# A nanobody against the helices of 4-oxalocrotonate tautomerase

The target is 4-oxalocrotonate tautomerase from Breoghania sp.: MPLLDVAIASDKIALPCNRIAKILTELTAQHLHKDPMRTAVTIRRIATQDWFIGAAALSQEQGSFSLRIAVSEGTNSPDEMAAYIDAVFAAMNTLAGPVHEVSYVIVEEVPFKQWGFGGLTQFARSAGRAA

The starting nanobody is: QVQLVESGGRLVQTGGSLRLSCAASGDTSRIKSMGWFRQAPGKEREFVAAILWSVDLTYYADSVAGRFTISRDNAKNTVALQMNSLKPEDTAIYYCAALARTPGGIYEYYWGQGTQVTVSS

The predicted pose of the binder on its target:
């Protein structure tokens, strides 16, 4: 059920985006216990000269990425989220080549009444399950 | 610090098989992944395969998927690359790499010296 928004700036991307999306889906399933069939991933490629850290553009030798993942509030522990953040950074350091340490993974916990898929809130889906 | 020692590179015929090995020593508790890169003459070093320690997830470059298999021996801090159905295009120096977190929290790559694989037609 999670939504992943990924931005990648790198001249050394090792794999095509469909393979990166598959790997991120697997990490999300294994670390956060989310259903792969309901995990959505979008990937945007950004030029390294348009990505700035410390007010300096990235070099051709070191890229960066960001990941924003939305999950329902209260469905993952802090330890699970910490392990996920670490695993994603390690994977991306290979998949996008060397990445700057200031590459963010943001786990957004969303109240179950304020998001959903297929036109239903997560609250509506969980209420039907609980019924 | 992490030290990596590769072995197993040699001359093989097209369609043949070869197994590379890489042993890690030193501060191995900080390793997060290990894998293989290769560099053909006149080309940039390119990713071949890796295994992520946290969940034993493997991933491969499209050029080798289905022909190469990376595996891990946790007891020996060793990874192996089984290379099947070798092609002349696989000719390269193969470098073992480890991605490890330094005490300062920064991820760094550590590299072996490389082992030559030559695939003859």
């Amino acid at each position: 059920m999670p939504l992943l928004d990924v931005a990648i700036a790198s001249d050394k991307i090792a794999l095509p985006c469909n393979r990166i999306a598959k790997i991120l889906t697997e990490l999300t399933a294994q670390h956060l216990h989310k259903d792969p069939m309901r995990t959505a991933v979008t990937i945007r490629r950004i030029a390294t000269q348009d990505w700035f850290i410390g007010a300096a553009a990235l070099s051709q030798e070191q890229g960066s990425f960001s990941l924003r993942i939305a999950v329902s509030e209260g469905t993952n522990s802090p330890d699970e989220m910490a392990a996920y953040i670490d695993a994603v950074f390690a994977a991306m350091n290979t998949l996008a080549g060397p990445v700057h340490e200031v590459s963010y993974v943001i786990v957004e916990e969303v109240p179950f009444k304020q998001w959903g898929f297929g036109g239903l809130t997560q609250f509506a889906r969980s209420a039907g399950r609980a019924a | 610090q992490v030290q990596l020692v590769e072995s197993g590179g040699r001359l093989v015929q097209t369609g043949g098989s070869l197994r590379l090995s890489c042993a890690a020593s030193g501060d191995t508790s900080r390793i997060k992944s290990m894998g293989w890169f290769r560099q053909a003459p006149g080309k940039e070093r390119e990713f071949v395969a890796a295994i992520l320690w946290s969940v034993d997830l493997t991933y491969y470059a499209d050029s080798v998927a289905g022909r190469f298999t990376i595996s891990r021996d946790n007891a020996k801090n060793t990874v192996a690359l089984q290379m099947n159905s070798l092609k002349p295009e696989d000719t390269a120096i193969y470098y073992c790499a480890a991605l490890a977190r330094t005490p300062g929290g920064i991820y760094e790559y550590y590299w072996g010296q490389g082992t030559q694989v030559t695939v003859s037609s």

The site is mostly helical. Target I23, L27, F89, A90 and L95 offer nonpolar surface, alongside polar H31, N93 and T94 and acidic E26, D86 and E101. Numbering is sequential along each chain.

All structures and outcomes here are computed, and none is measured. Each round mutates the template, the best nanobody so far.

## CDR1, CDR3 and target D86

Round 1 makes K32Y/L99I/Y109F. Binder K32 forms a salt bridge with target D86, L99 rests on target A90 and N93, and Y109 hydrogen-bonds to target T94 and the N93 backbone. The calculation strongly disfavors the set. It yields no reliable pose, so the blame cannot be assigned, although neither that salt bridge nor those hydrogen bonds could survive.

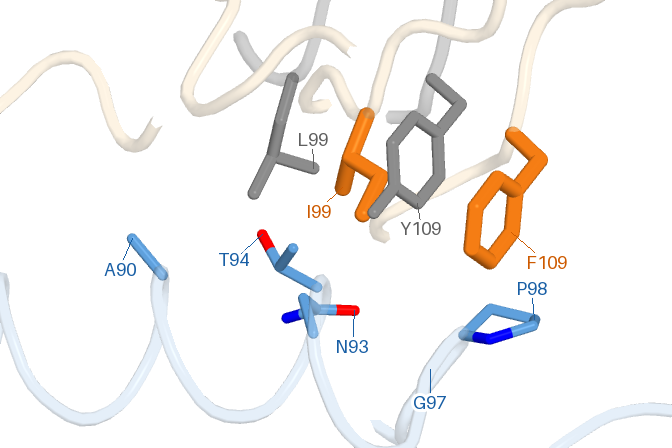
L99I/Y109F near target A90, N93 and T94, with old side chains gray, new ones orange and target residues blue. Here and below, any dashes link polar atoms that lie close in one sampled model; the text follows the consensus of the predictions, so the two can differ.

Round 2, K32R/R101K, swaps the basic residues that pair with target D86. It is predicted to be damaging. Both salt bridges persist, and binder Y107 gains a hydrogen bond to that aspartate's backbone, so the contacts do not explain the decline.

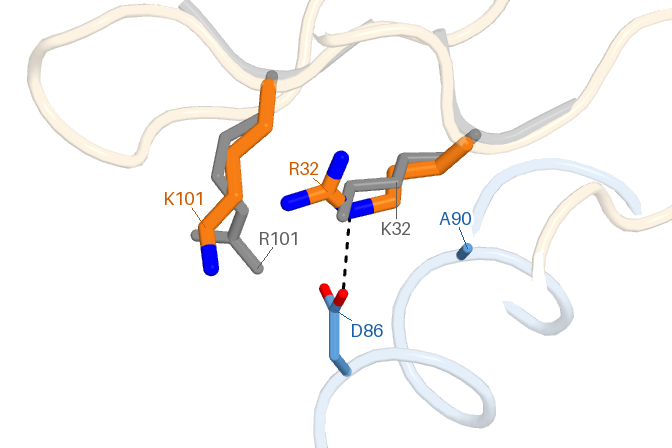
K32R/R101K beside target D86 and A90.

## CDR2 and CDR3 across the helices

In round 3, S54N/L57E/Y107D, the original serine hydrogen-bonds to target H31, the leucine lies against target E26 and L27, and the tyrosine covers target F89 and A90 while hydrogen-bonding to D86. The predicted damage is large. No dependable complex emerges, plausibly because carboxylates replace nonpolar surface near the target's own acids.

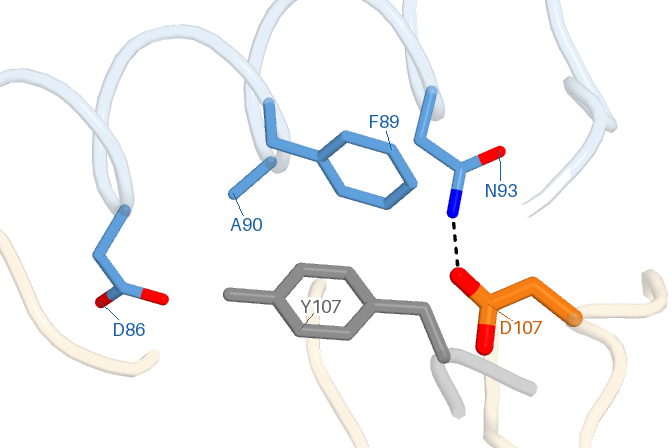
Y107D near target D86, F89 and A90.

Round 4 tries V55N/L99F, replacing the valine against target Q30 and H31 and the leucine against target A90 and N93. The pair is heavily disfavored by the calculation, which cannot place the binder with confidence. Added polarity, added bulk or both may spoil the fit.

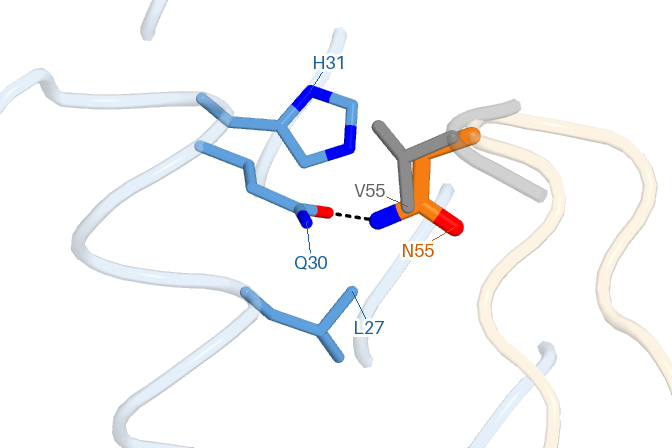
V55N beside target L27, Q30 and H31.

Round 5 introduces W53F/I106R. Binder W53 has no lasting target contact, and I106 only grazes target E101. The calculation favors this variant, which becomes the template. R106 now lies against that glutamate, and binder L52 meets target L27. Charge complementarity is a plausible reason, though W53F may contribute indirectly.

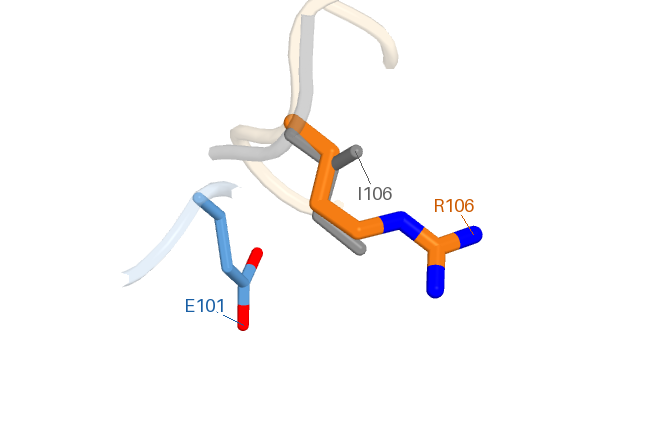
I106R beside target E101.

Round 6, V55K/R101Y, alters the valine on target Q30 and H31 and the arginine paired with target D86. It is disfavored by the calculation. K55 keeps the valine's partners and binder L52 reaches target A91, but Y101 makes no steady contact, suggesting that the lost salt bridge matters.

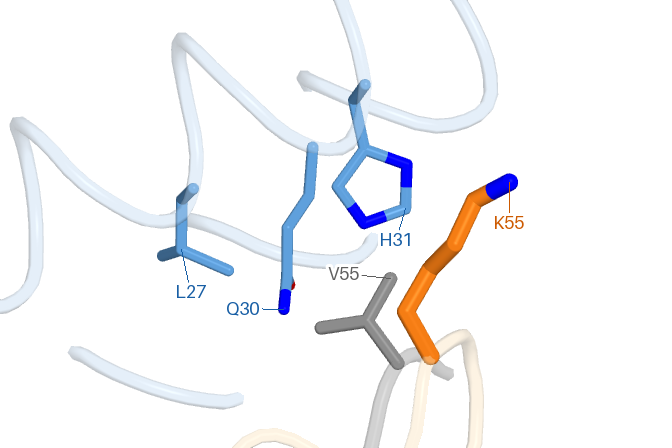
V55K near target L27, Q30 and H31.

Round 7 combines L52F/L57D/Y107D. Both leucines touch target L27, the second also E26, while the tyrosine engages target D86, F89 and A90. The set is predicted to be severely damaging, and its pose is uncertain. As in round 3, acids probably suit these partly nonpolar, partly acidic surroundings poorly.

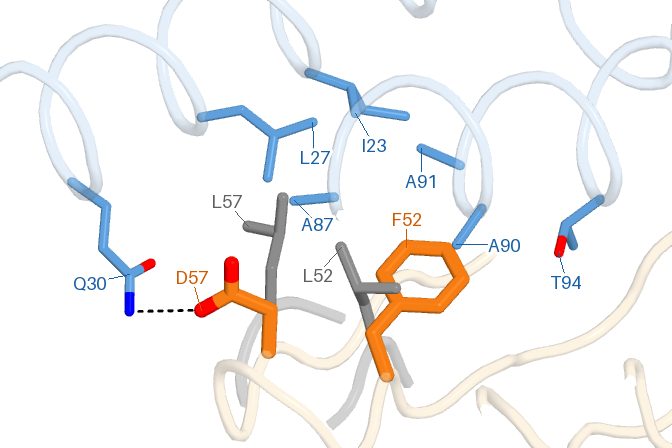
L52F/L57D among target I23, L27, Q30 and A91.

## Around target N93 and T94

Round 8 makes S33G/L99M, where the serine brushes target T94 and the leucine sits on target A90 and N93. The calculation strongly disfavors it. M99 retains those partners and binder L52 gains target A91, but binder Y109 loses its hydrogen bond to target T94. Greater flexibility from glycine and methionine may be the cost.

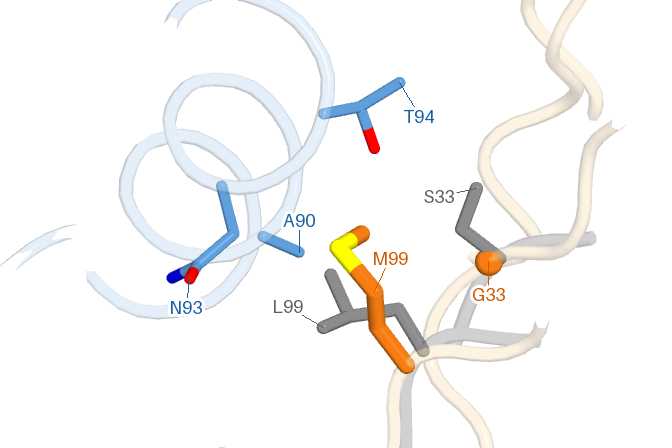
S33G/L99M near target A90, N93 and T94.

Round 9, S33L/L52I/Y107F, changes the same serine, the leucine on target L27, and the tyrosine on target D86, F89 and A90. It is predicted to be tolerated, and the template stays. L33 settles on target T94, I52 adds target A91, and F107 keeps the ring's packing without its hydrogen bond. Binder Y59 replaces Y109 in hydrogen-bonding to target T94, so gains and losses may cancel.

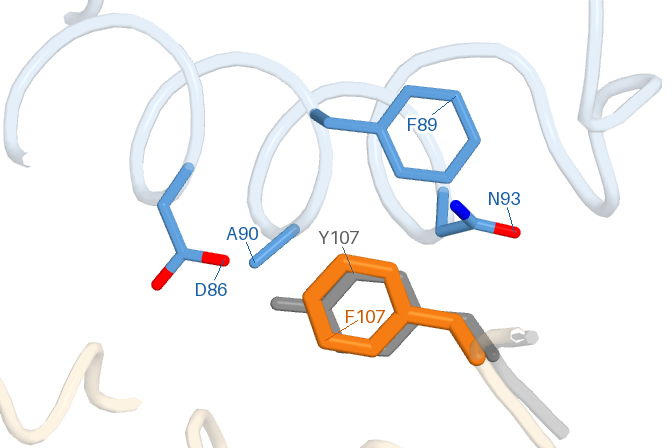
Y107F beside target D86, F89 and A90.

Round 10 tests L99S/R106L/Y109H, whose original residues meet target A90 and N93, E101, and N93 and T94, respectively. The calculation disfavors the variant. L106 still touches target E101, H109 engages target N93 and P98 but not T94, and S99 loses steady contact. Serine may be too small to fill the leucine's place.

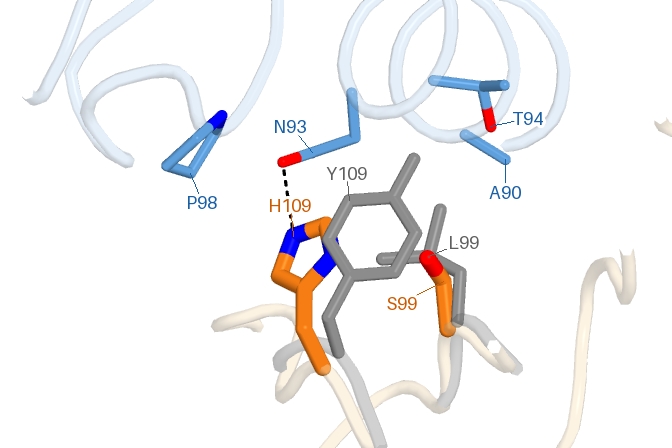
L99S/Y109H near target A90, N93, T94 and P98.

Round 11 brings L52V/R101K/Y107L to the leucine on target L27, the arginine bridging to target D86, and the tyrosine on target D86, F89 and A90. Severe damage is predicted, with no trustworthy pose. Lysine preserves the charge, so reduced packing from the smaller nonpolar residues is a reasonable suspect.

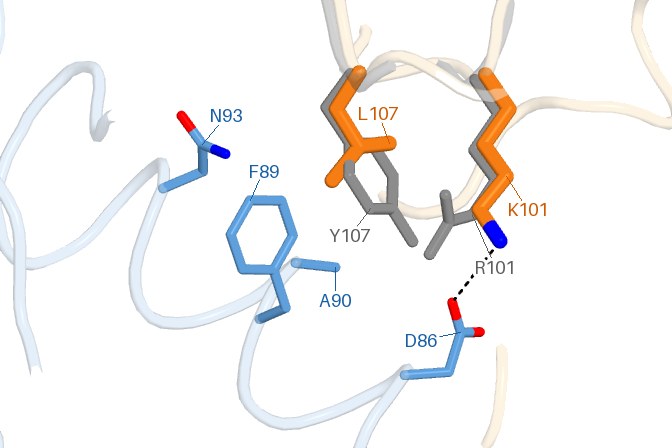
R101K/Y107L beside target D86, F89 and A90.

## Target T94, L95 and their neighbors

Round 12 makes S33E/Y59F/R106F. The serine skims target T94, the tyrosine covers target I23, T94 and L95, and the arginine meets target E101. The calculation is essentially indifferent, leaving the template unchanged. Both phenylalanines preserve the packing, and E33 hydrogen-bonds to target T94. Positive charge at binder position 106 thus appears dispensable in this combination.

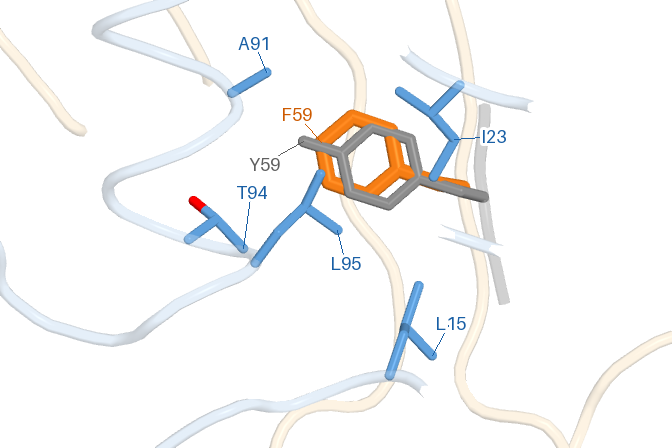
Y59F among target I23, T94 and L95.

In round 13, A50L/S54A/L57R, the original alanine lightly touches target T94, the serine bonds to target H31, and the leucine rests on target E26 and L27. The set is strongly disfavored by the calculation. L50 takes over target T94 and L95 from binder Y59, A54 loses contact, and R57 merely grazes target Q30. The new packing seems to come at the expense of established CDR2 contacts.

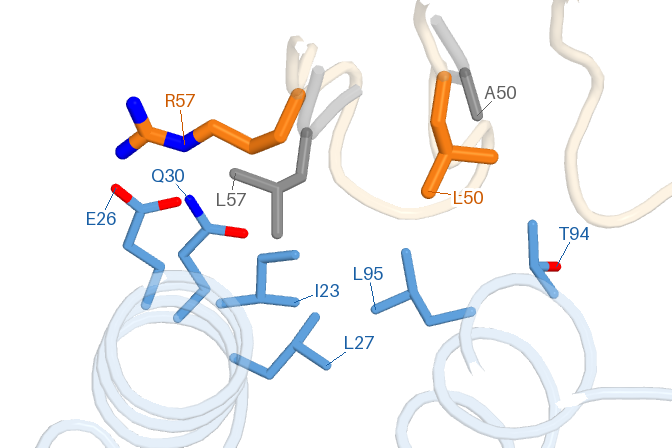
A50L/L57R near target E26, L27, Q30, T94 and L95.

Round 14 combines S33L/R101K/Y109W, replacing the serine near target T94, the arginine paired with target D86, and the tyrosine bonded to target N93 and T94. Predicted to be advantageous, it becomes the template. K101 keeps the salt bridge, L33 presses on target T94, and W109 covers target N93 and T94. Binder Y59 gains a hydrogen bond to that threonine. Fuller packing may outweigh Y109's lost bonds.

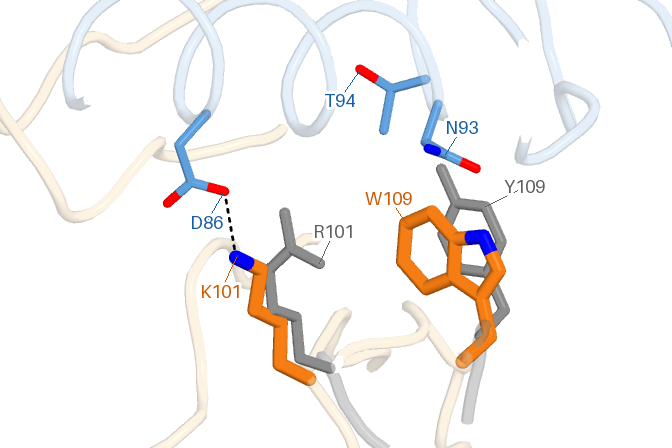
R101K/Y109W beside target D86, N93 and T94.

Round 15 tries A50Y/S54H/Y59S. The alanine borders target T94, the serine bonds to target H31, and the tyrosine spans target I23, T94 and L95. The calculation sharply disfavors the set and finds no convincing pose. Crowding at binder positions 50 and 54, or removal of the Y59 ring, could be responsible.

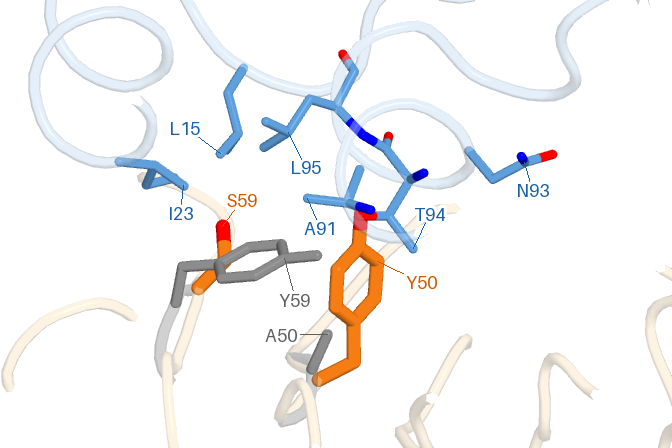
A50Y/Y59S, laid onto the template's pose, near target I23, T94 and L95.

## The surfaces at target D86 and L27

Round 16 makes K32R/A100V/Y107F. The lysine pairs with target D86, the alanine has no stable target partner, and the tyrosine bonds to target D86 while covering F89 and A90. The variant is favored by the calculation and becomes the template. R32 adds packing to its salt bridge, F107 keeps the ring contacts, and V100 still lacks a partner. Arginine's broader contact may help, but context evidently matters: R32 with K101 is disfavored in round 2.

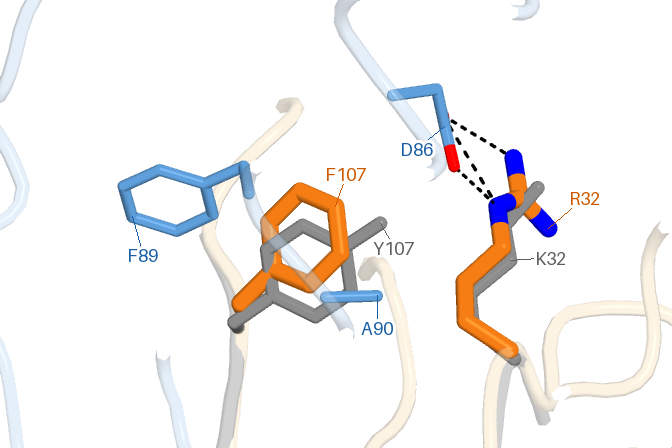
K32R/Y107F near target D86, F89 and A90.

Round 17, R32I/L57W/L99I, replaces the arginine on target D86, the leucine on target E26 and L27, and the leucine on target A90 and N93. It is predicted to be highly damaging. W57 spreads onto target I23 and Q30, but both isoleucines touch only target A90, and binder Y60 loses its backbone hydrogen bond to target R19. Wider packing apparently cannot repay these losses.

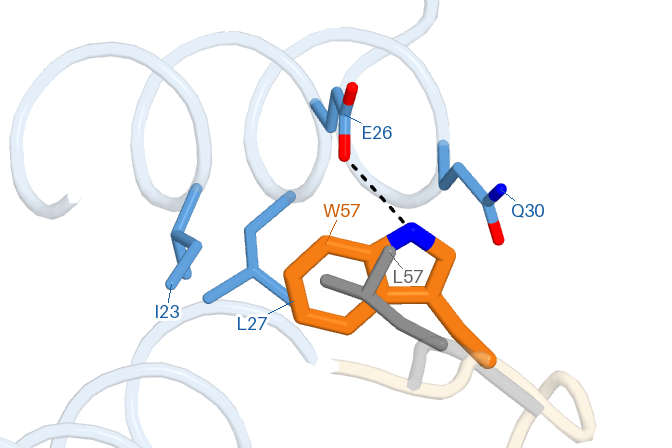
L57W among target I23, E26, L27 and Q30.

## The whole interface

The best design comes from round 16 and carries K32R/S33L/W53F/A100V/R101K/I106R/Y107F/Y109W. The calculation strongly favors it over the start and models its interface confidently.

Its sequence is: QVQLVESGGRLVQTGGSLRLSCAASGDTSRIRLMGWFRQAPGKEREFVAAILFSVDLTYYADSVAGRFTISRDNAKNTVALQMNSLKPEDTAIYYCAALVKTPGGRFEWYWGQGTQVTVSS

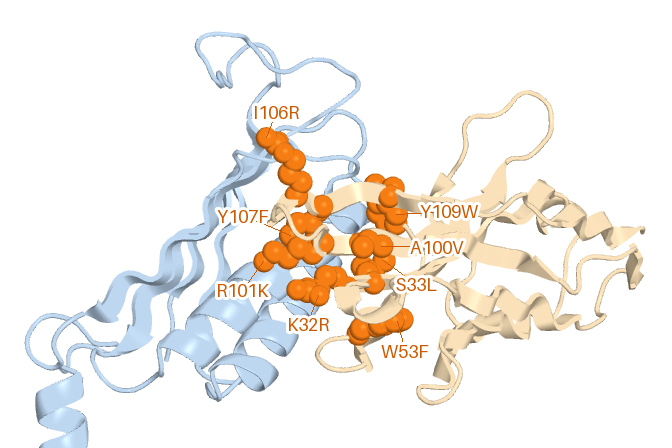
The final complex, with the target pale blue, the binder pale orange and mutated side chains as orange spheres.

The predictions favor a nonpolar core flanked by complementary charges, although mutations always come in groups, so each preference is an inference. Binder positions 32 and 101 do best with basic side chains facing target D86. Binder D62 pairs with target R19, and the more replaceable R106 with target E101.

Aromatic rings are favored at binder position 59 over target I23, T94 and L95, at 107 over target F89 and A90, and at 109, as tryptophan, over target N93 and T94. The tyrosine hydroxyls appear expendable. Binder F47 and L33 add packing on target T94.

The predictions also favor keeping binder S54, V55, L57 and L99, since every variant altering one fares worse. They argue against acids at binder positions 57 and 107, bulk at 50, and giving up a salt bridge to target D86.